# Reading a nanobody interface on ribosomal protein eS24

The surface this nanobody covers spans several strands of its target, the neighbouring loops and a helical stretch, mixing charged and hydrophobic side chains. The target is small ribosomal subunit protein eS24 from Nanoarchaeota. Every complex here is a computed model, and every outcome is a prediction rather than a measurement.

Target sequence: MEINIINREKNELFNREELVVKIDHKNEATPKRDDIKSKVAAMVGKDDKLVVVRKIITEYGKQSSKAYINVYDDQNLLLKLEPKHILKRNKIIQ

Starting nanobody: EVQLQESGGGLVQAGGSLRLSCAASGSTFSDYEFGWYRQAPGKQREVVAVINEVGITGYVDSVKGRFTISRDNAKNTVYLQMNSLKPEDTAVYYCNVKHIYYYFRDEWGKGTLVTVSS

Residues are numbered sequentially along each chain, not by an antibody scheme. Changes are always in the binder. Each design is made from and compared with the reference, the best design so far, which begins as the starting nanobody.

## Design 1

Q: Binder Asn52, in CDR2, touches target Phe14 and hydrogen-bonds to the backbone of target Leu81. Tyr101, in CDR3, lies against target Lys55, Ile57 and Tyr68. With tyrosine in place of Asn52 and glutamate in place of Tyr101, does the design outperform the reference?

A: No, it is predicted to underperform. No reliable pose emerges, so neither change can be singled out.

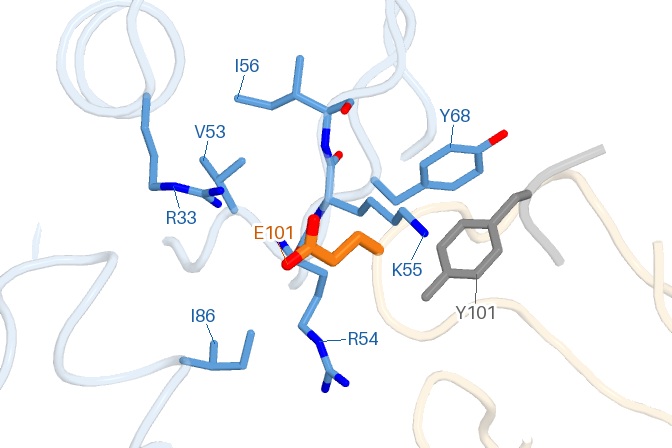
Glutamate in place of Tyr101, laid onto the earlier pose near target Arg54, Lys55 and Tyr68, with old side chains gray, new ones orange and target residues blue. Here and below, any dashes link polar atoms that lie close in one sampled model; the text counts only contacts that most of the models share.

## Design 2

Q: In CDR2, Ile51 grazes target Phe14, Asn52 bonds to target Leu81, Val54 meets target Pro83, and Ile56 meets target Lys80 and Leu81. Is binding worse with tyrosine in place of Ile51, Asn52 and Ile56, and tryptophan in place of Val54?

A: Yes, it is predicted to be worse. The placement becomes uncertain, perhaps because so many rings crowd one loop.

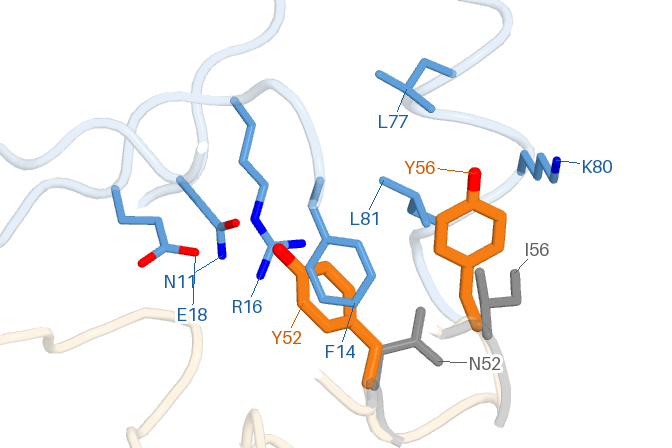
Tyrosine in place of Asn52 and Ile56, laid onto the earlier pose near target Phe14, Lys80 and Leu81.

## Design 3

Q: Tyr103, in CDR3, has no consistent contact with the target. What is the verdict on phenylalanine in place of Tyr103?

A: Neutral, by prediction. The pose shifts: Phe103 meets target Glu18 and Tyr68, and binder Phe104 reaches target Glu9. Meanwhile, binder Glu53 leaves target Pro83 and binder His99 leaves target Glu18, so gains and losses may cancel.

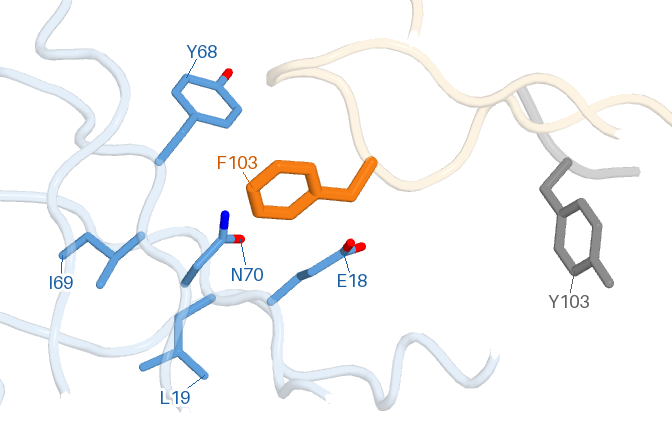
Phenylalanine in place of Tyr103 near target Glu18 and Tyr68, with the old binder laid onto the new pose.

## Design 4

Q: Glu33, in CDR1, forms salt bridges with target Arg16 and Arg54. Val50 rests on target Leu13 and Phe14, which Gly58 skims, and Tyr102 brushes target Tyr68. Is it correct that leucine in place of Glu33 and Val50, aspartate in place of Gly58 and isoleucine in place of Tyr102 improve binding?

A: Incorrect; the design is predicted to underperform, and its pose is unreliable. Leucine cannot form salt bridges, which is one possible cause among several.

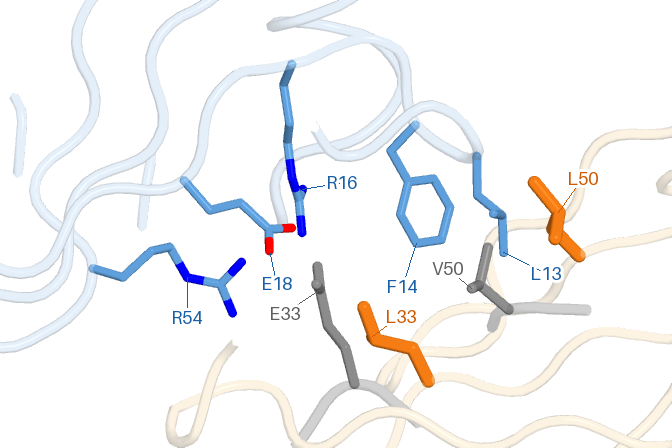
Leucine in place of Glu33 and Val50, near target Leu13, Phe14, Arg16 and Arg54.

## Design 5

Q: Ile51 lightly touches target Phe14, while Glu53 pairs with target Arg54 and rests against Pro83. Do tyrosine in place of Ile51 and arginine in place of Glu53 compromise binding?

A: Yes, predicted binding is compromised. There is no dependable pose to inspect, but arginine facing arginine would turn attraction into repulsion.

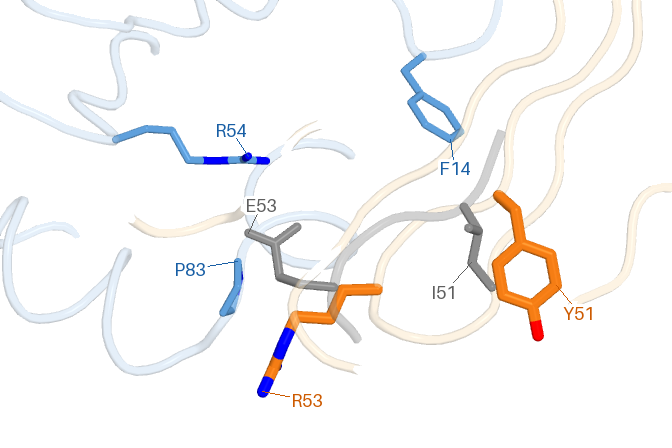
Tyrosine in place of Ile51 and arginine in place of Glu53, near target Phe14, Arg54 and Pro83.

## Design 6

Q: Asn52 contacts target Phe14 and Leu81, and Tyr101 contacts target Lys55, Ile57 and Tyr68. What do tyrosine in place of Asn52 and arginine in place of Tyr101 do to affinity?

A: They lower predicted affinity, leaving the pose unresolved. Every design with Tyr52 fares this way, which casts suspicion on it, although it always comes with other changes.

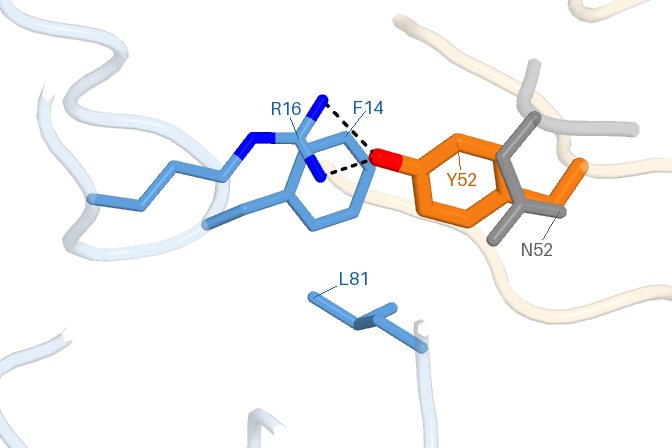
Tyrosine in place of Asn52, near target Phe14, Arg16 and Leu81.

## Design 7

Q: Tyr59, in CDR2, only grazes target Leu13. Does aspartate in place of Tyr59 outperform the reference?

A: No, they are predicted to perform alike. The pose shifts, but Asp59 keeps the same marginal contact. The starting nanobody remains the reference.

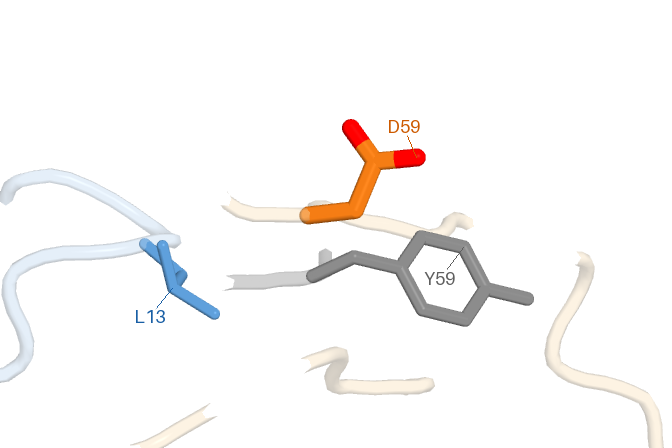
Aspartate in place of Tyr59, near target Leu13.

## Design 8

Q: Val54, in CDR2, sits against target Pro83. Is binding worse with isoleucine in place of Val54?

A: No, it is predicted to be better, and this design becomes the reference. Ile54 keeps the contact, and its extra carbon may cover the nonpolar proline ring more fully. The gain comes even though binder Glu33 loses its salt bridge to target Arg54.

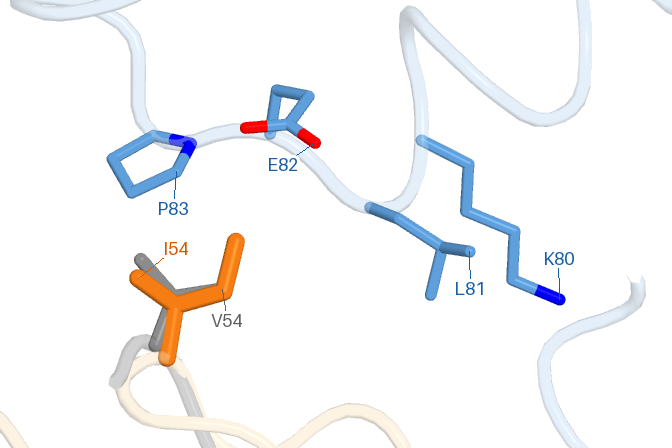
Isoleucine in place of Val54, near target Leu81 and Pro83.

## Design 9

Q: Glu53 contacts target Arg54 and Pro83, Tyr101 leans on target Lys55, Tyr102 skims target Lys55 and Tyr68, and Phe104 has no steady partner. What is the verdict on aspartate in place of Glu53, glutamate in place of Tyr101, threonine in place of Tyr102 and tyrosine in place of Phe104?

A: Detrimental, by prediction. Asp53 keeps the salt bridge but loses target Pro83, Glu101 still meets target Lys55, and Thr102 and Tyr104 only brush target Tyr68. Binder Lys98 gains a salt bridge to target Glu18, and binder Tyr103 reaches target Tyr68, but these apparently do not compensate.

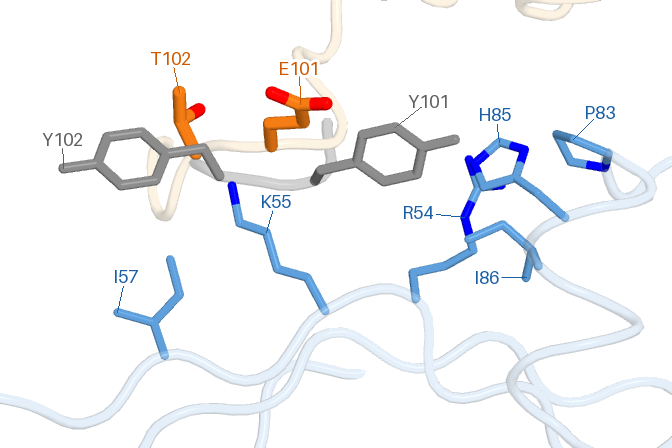
Glutamate in place of Tyr101 and threonine in place of Tyr102, near target Arg54, Lys55 and Ile57.

## Design 10

Q: Glu53 pairs with target Arg54 and lies against Pro83. Is it correct that aspartate in place of Glu53, on its own, outperforms the reference?

A: Incorrect; predicted binding is far worse. Asp53 loses the salt bridge and scarcely reaches target Pro83. The charge is unchanged, so length probably matters: aspartate can reach target Arg54, as in design 9, but in neither design does it sit well against the proline.

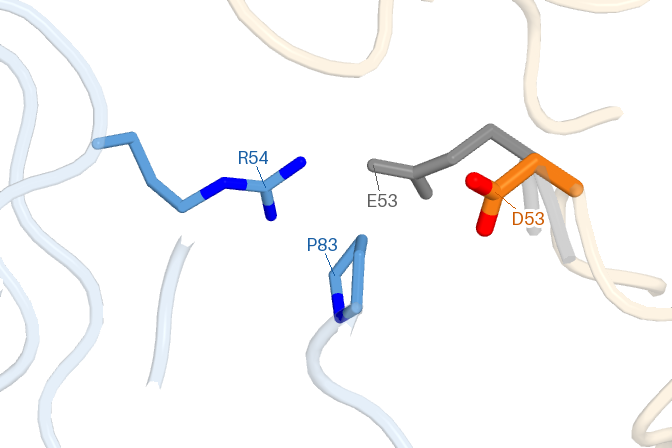
Aspartate in place of Glu53, near target Arg54 and Pro83.

## Design 11

Q: Neither Tyr103 nor Phe104, in CDR3, touches the target consistently. Do phenylalanine in place of Tyr103 and glutamate in place of Phe104 compromise binding?

A: They don't; they strengthen predicted binding, and both carry into the new reference. Phe103 settles on target Glu18, Leu19, Val20 and Tyr68. Glu104 forms a salt bridge with target Lys66, hydrogen-bonds to Tyr68 and touches Val20, while binder Lys98 pairs with target Glu18. Phe103 alone is neutral on the starting nanobody, so the ring and the acid may work together to seat the loop on these strands.

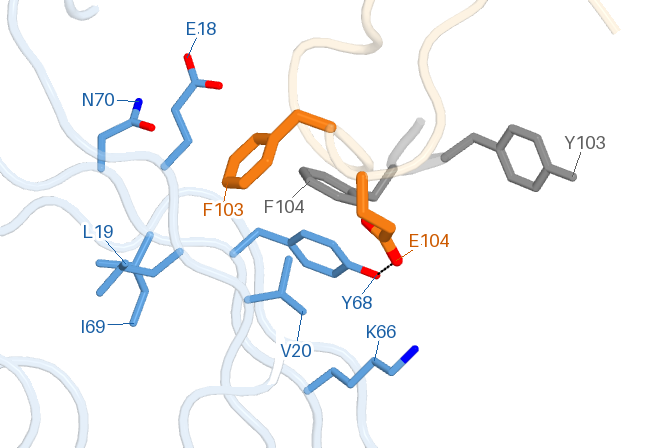
Phenylalanine in place of Tyr103 and glutamate in place of Phe104 near target Val20, Lys66 and Tyr68, with the old binder laid onto the new pose.

## Design 12

Q: Ile56 rests on target Lys80 and Leu81, Thr57 grazes target Phe14, Ile100 grazes target Arg54, and Arg105 has no steady partner. What do valine in place of Ile56 and Ile100, alanine in place of Thr57 and isoleucine in place of Arg105 do to affinity?

A: They raise predicted affinity, and all four join the reference. Their own contacts stay the same, but binder Tyr101 gains a hydrogen bond to target His85 and binder Phe103 reaches target Ile69. Binder Asp106 also approaches the like-charged target Glu9. The benefit may be indirect, through loop shape, and cannot be assigned to one change.

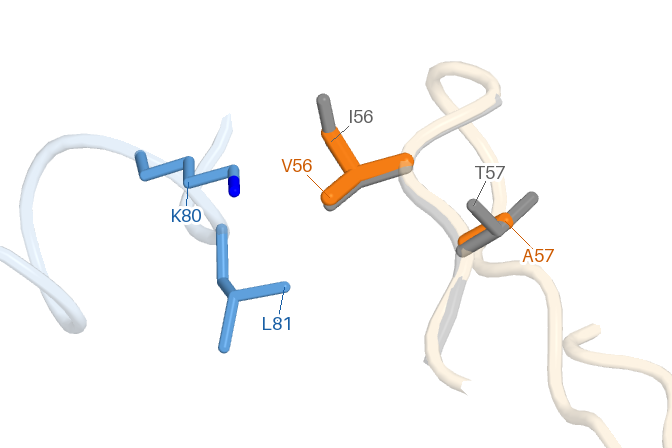
Valine in place of Ile56 and alanine in place of Thr57, near target Lys80 and Leu81.

## Design 13

Q: Glu33 pairs with target Arg16 but sits near the like-charged Glu18. Tyr102 now hydrogen-bonds to target Lys55 and lies across Ile57 and Tyr68. With tyrosine in place of Glu33 and phenylalanine in place of Tyr102, does the design outperform the reference?

A: No, it is predicted to underperform by a wide margin. Tyr33 hydrogen-bonds to target Asn11 and Glu18 and touches Phe14, but the salt bridge is gone. Phe102 keeps target Ile57 and Tyr68 but, lacking a hydroxyl, loses Lys55. Either loss could matter, as could binder Tyr101 leaving target Arg54 and His85.

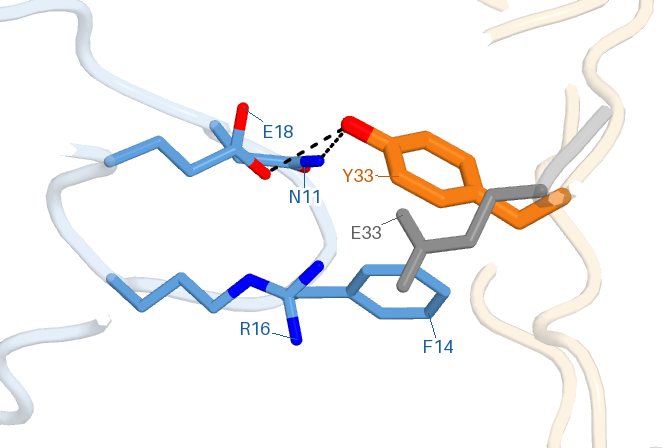
Tyrosine in place of Glu33, near target Asn11, Phe14, Arg16 and Glu18.

## Design 14

Q: Tyr102 covers target Lys55, Ile57 and Tyr68, while Phe103 covers target Glu18 to Val20, Tyr68 and Ile69. Is binding worse with asparagine in place of Tyr102 and leucine in place of Phe103?

A: Yes, it is predicted to be much worse. Asn102 hardly reaches target Tyr68, and Leu103 retains only target Val20. Smaller side chains probably cannot cover the strands as the rings do.

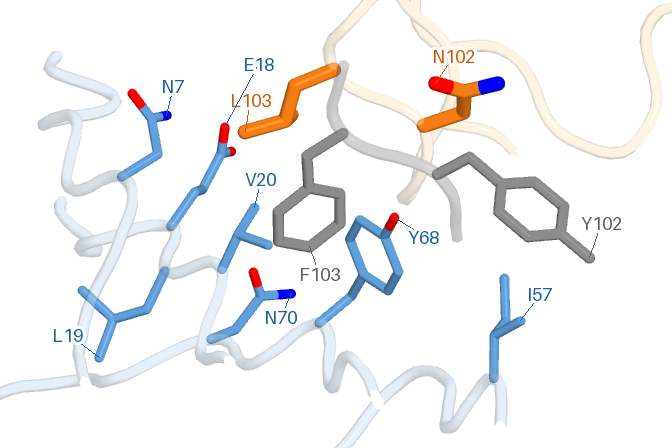
Asparagine in place of Tyr102 and leucine in place of Phe103, near target Val20, Ile57 and Tyr68.

## Design 15

Q: Tyr59 still just brushes target Leu13. What is the verdict on glutamine in place of Tyr59?

A: Strongly detrimental, by prediction. Gln59 brushes the same leucine, yet binder Tyr101 loses target Arg54 and His85, and binder Tyr102 no longer rests on target Lys55. Local contacts do not explain this, especially as aspartate here is neutral on the starting nanobody.

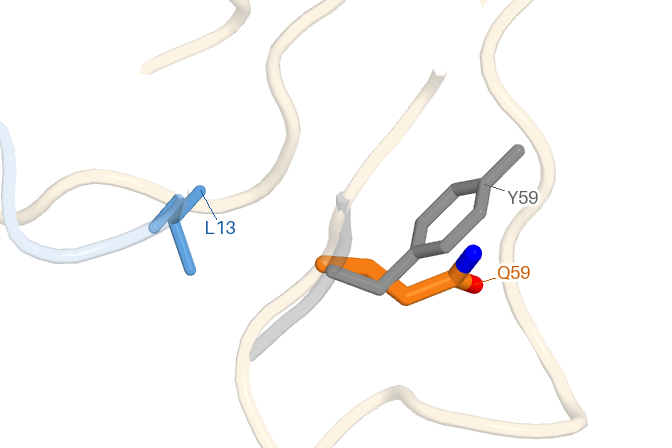
Glutamine in place of Tyr59, near target Leu13.

## Design 16

Q: Val100 skims target Arg54, and Phe103 spreads over the target strands around Val20 and Tyr68. Is it correct that glutamine in place of Val100 and isoleucine in place of Phe103 improve binding?

A: Incorrect; the prediction is far worse. Gln100 stays marginal, Ile103 only grazes target Tyr68, and binder Glu104 loses its salt bridge to target Lys66. Together with design 14, this suggests that position 103 needs a flat ring as well as hydrophobicity, though neither design isolates it.

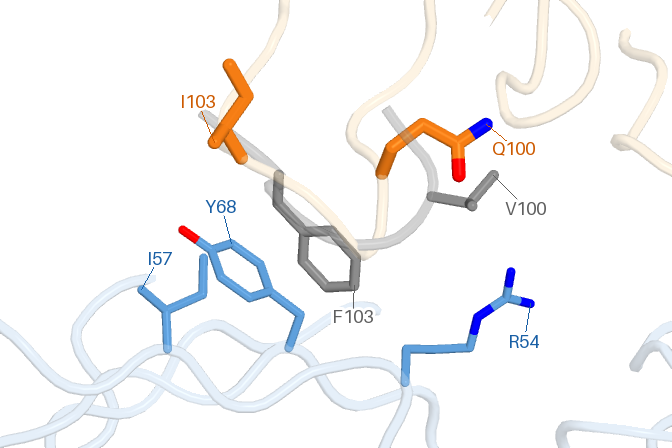
Glutamine in place of Val100 and isoleucine in place of Phe103 near target Arg54 and Tyr68, with the old binder laid onto the new pose.

## Design 17

Q: Tyr102 hydrogen-bonds to target Lys55 and rests on Ile57 and Tyr68. Does glutamine in place of Tyr102 compromise binding?

A: Yes, predicted binding is compromised. Gln102 keeps only a faint contact with target Tyr68, and binder Tyr101 trades target Arg54 and His85 for Tyr68. This lone change suggests that a flexible polar side chain cannot replace tyrosine's broad ring and well-placed hydroxyl.

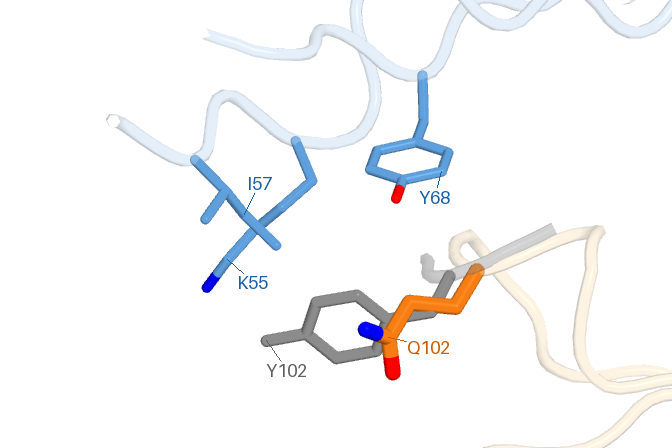
Glutamine in place of Tyr102, near target Lys55, Ile57 and Tyr68.

## Design 18

Q: Gly58, in CDR2, skims target Leu13 and Phe14. What does leucine in place of Gly58 do to affinity?

A: It sharply lowers predicted affinity. Leu58 does meet target Phe14, but binder Lys98 loses its salt bridge to target Glu9, and binder Tyr101 leaves target Arg54 and His85. The added bulk may nudge the nanobody out of position.

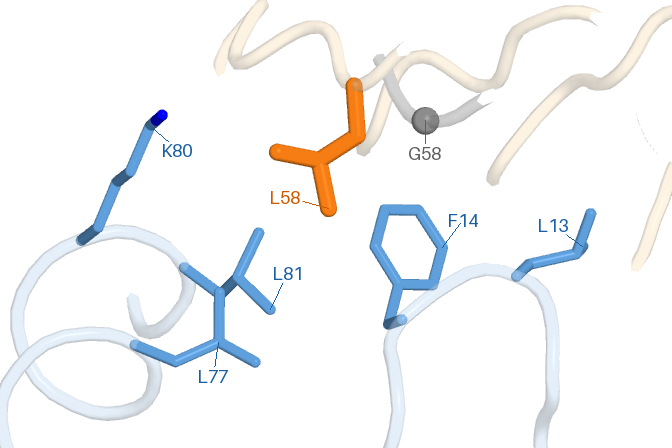
Leucine in place of Gly58, near target Leu13 and Phe14.

## Design 19

Q: Val50 rests on target Leu13 and Phe14, and Ile54 on target Pro83. Tyr101 contacts target Arg54, Lys55 and His85, and Asp106 sits near target Glu9. With tryptophan in place of Val50, asparagine in place of Ile54, leucine in place of Tyr101 and tyrosine in place of Asp106, does the design outperform the reference?

A: No, it is predicted to fall far short, with no trustworthy pose. Altering several established contacts at once may outweigh any relief of the repulsion at Asp106.

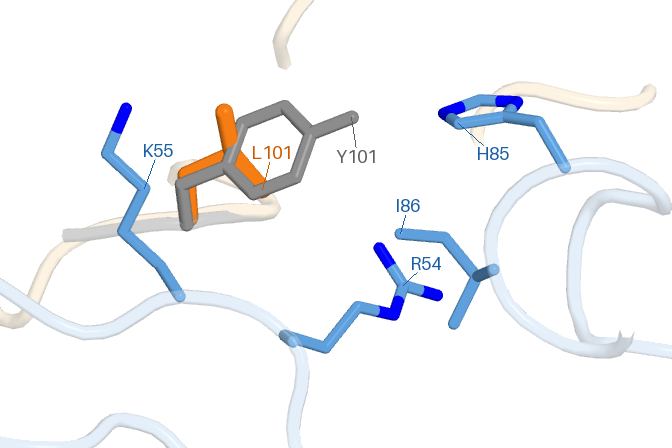
Leucine in place of Tyr101, near target Arg54, Lys55 and His85.

## What this target wants

Design 12 is the best overall, with a confidently modelled interface and predicted binding far better than the start. It carries Ile54, Val56, Ala57, Val100, Phe103, Glu104 and Ile105.

Final nanobody: EVQLQESGGGLVQAGGSLRLSCAASGSTFSDYEFGWYRQAPGKQREVVAVINEIGVAGYVDSVKGRFTISRDNAKNTVYLQMNSLKPEDTAVYYCNVKHVYYFEIDEWGKGTLVTVSS

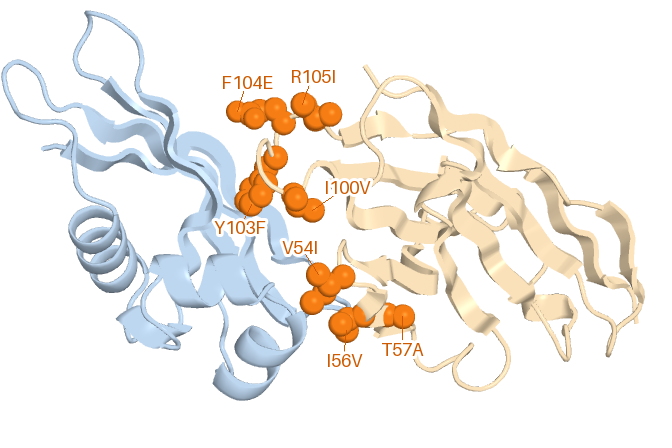
The final complex, with the target pale blue, the binder pale orange and side chains that differ from the start as orange spheres.

The predictions favor an aromatic CDR3 laid across the target's strands: Tyr101 by target Arg54 and His85, Tyr102 on target Lys55 and Ile57, and Phe103 on target Val20 and Tyr68. They favor keeping the surrounding charge pairs: binder Glu33, Glu53 and Glu104 with target Arg16, Arg54 and Lys66 respectively, and binder Lys98 with target Glu9 and Glu18.

Elsewhere, they favor modest hydrophobic side chains: framework Val47 and CDR2 Val50 at the target's Leu13–Phe14 loop, Ile54 on target Pro83, and Val56 on target Lys80 and Leu81, with binder Asn52 bonding to that leucine's backbone.

They disfavor crowding CDR2 with rings, shortening Glu53, putting leucine in place of Gly58 and removing the CDR3 aromatics. Even a residue that looks peripheral, such as binder Tyr59, can be costly to change.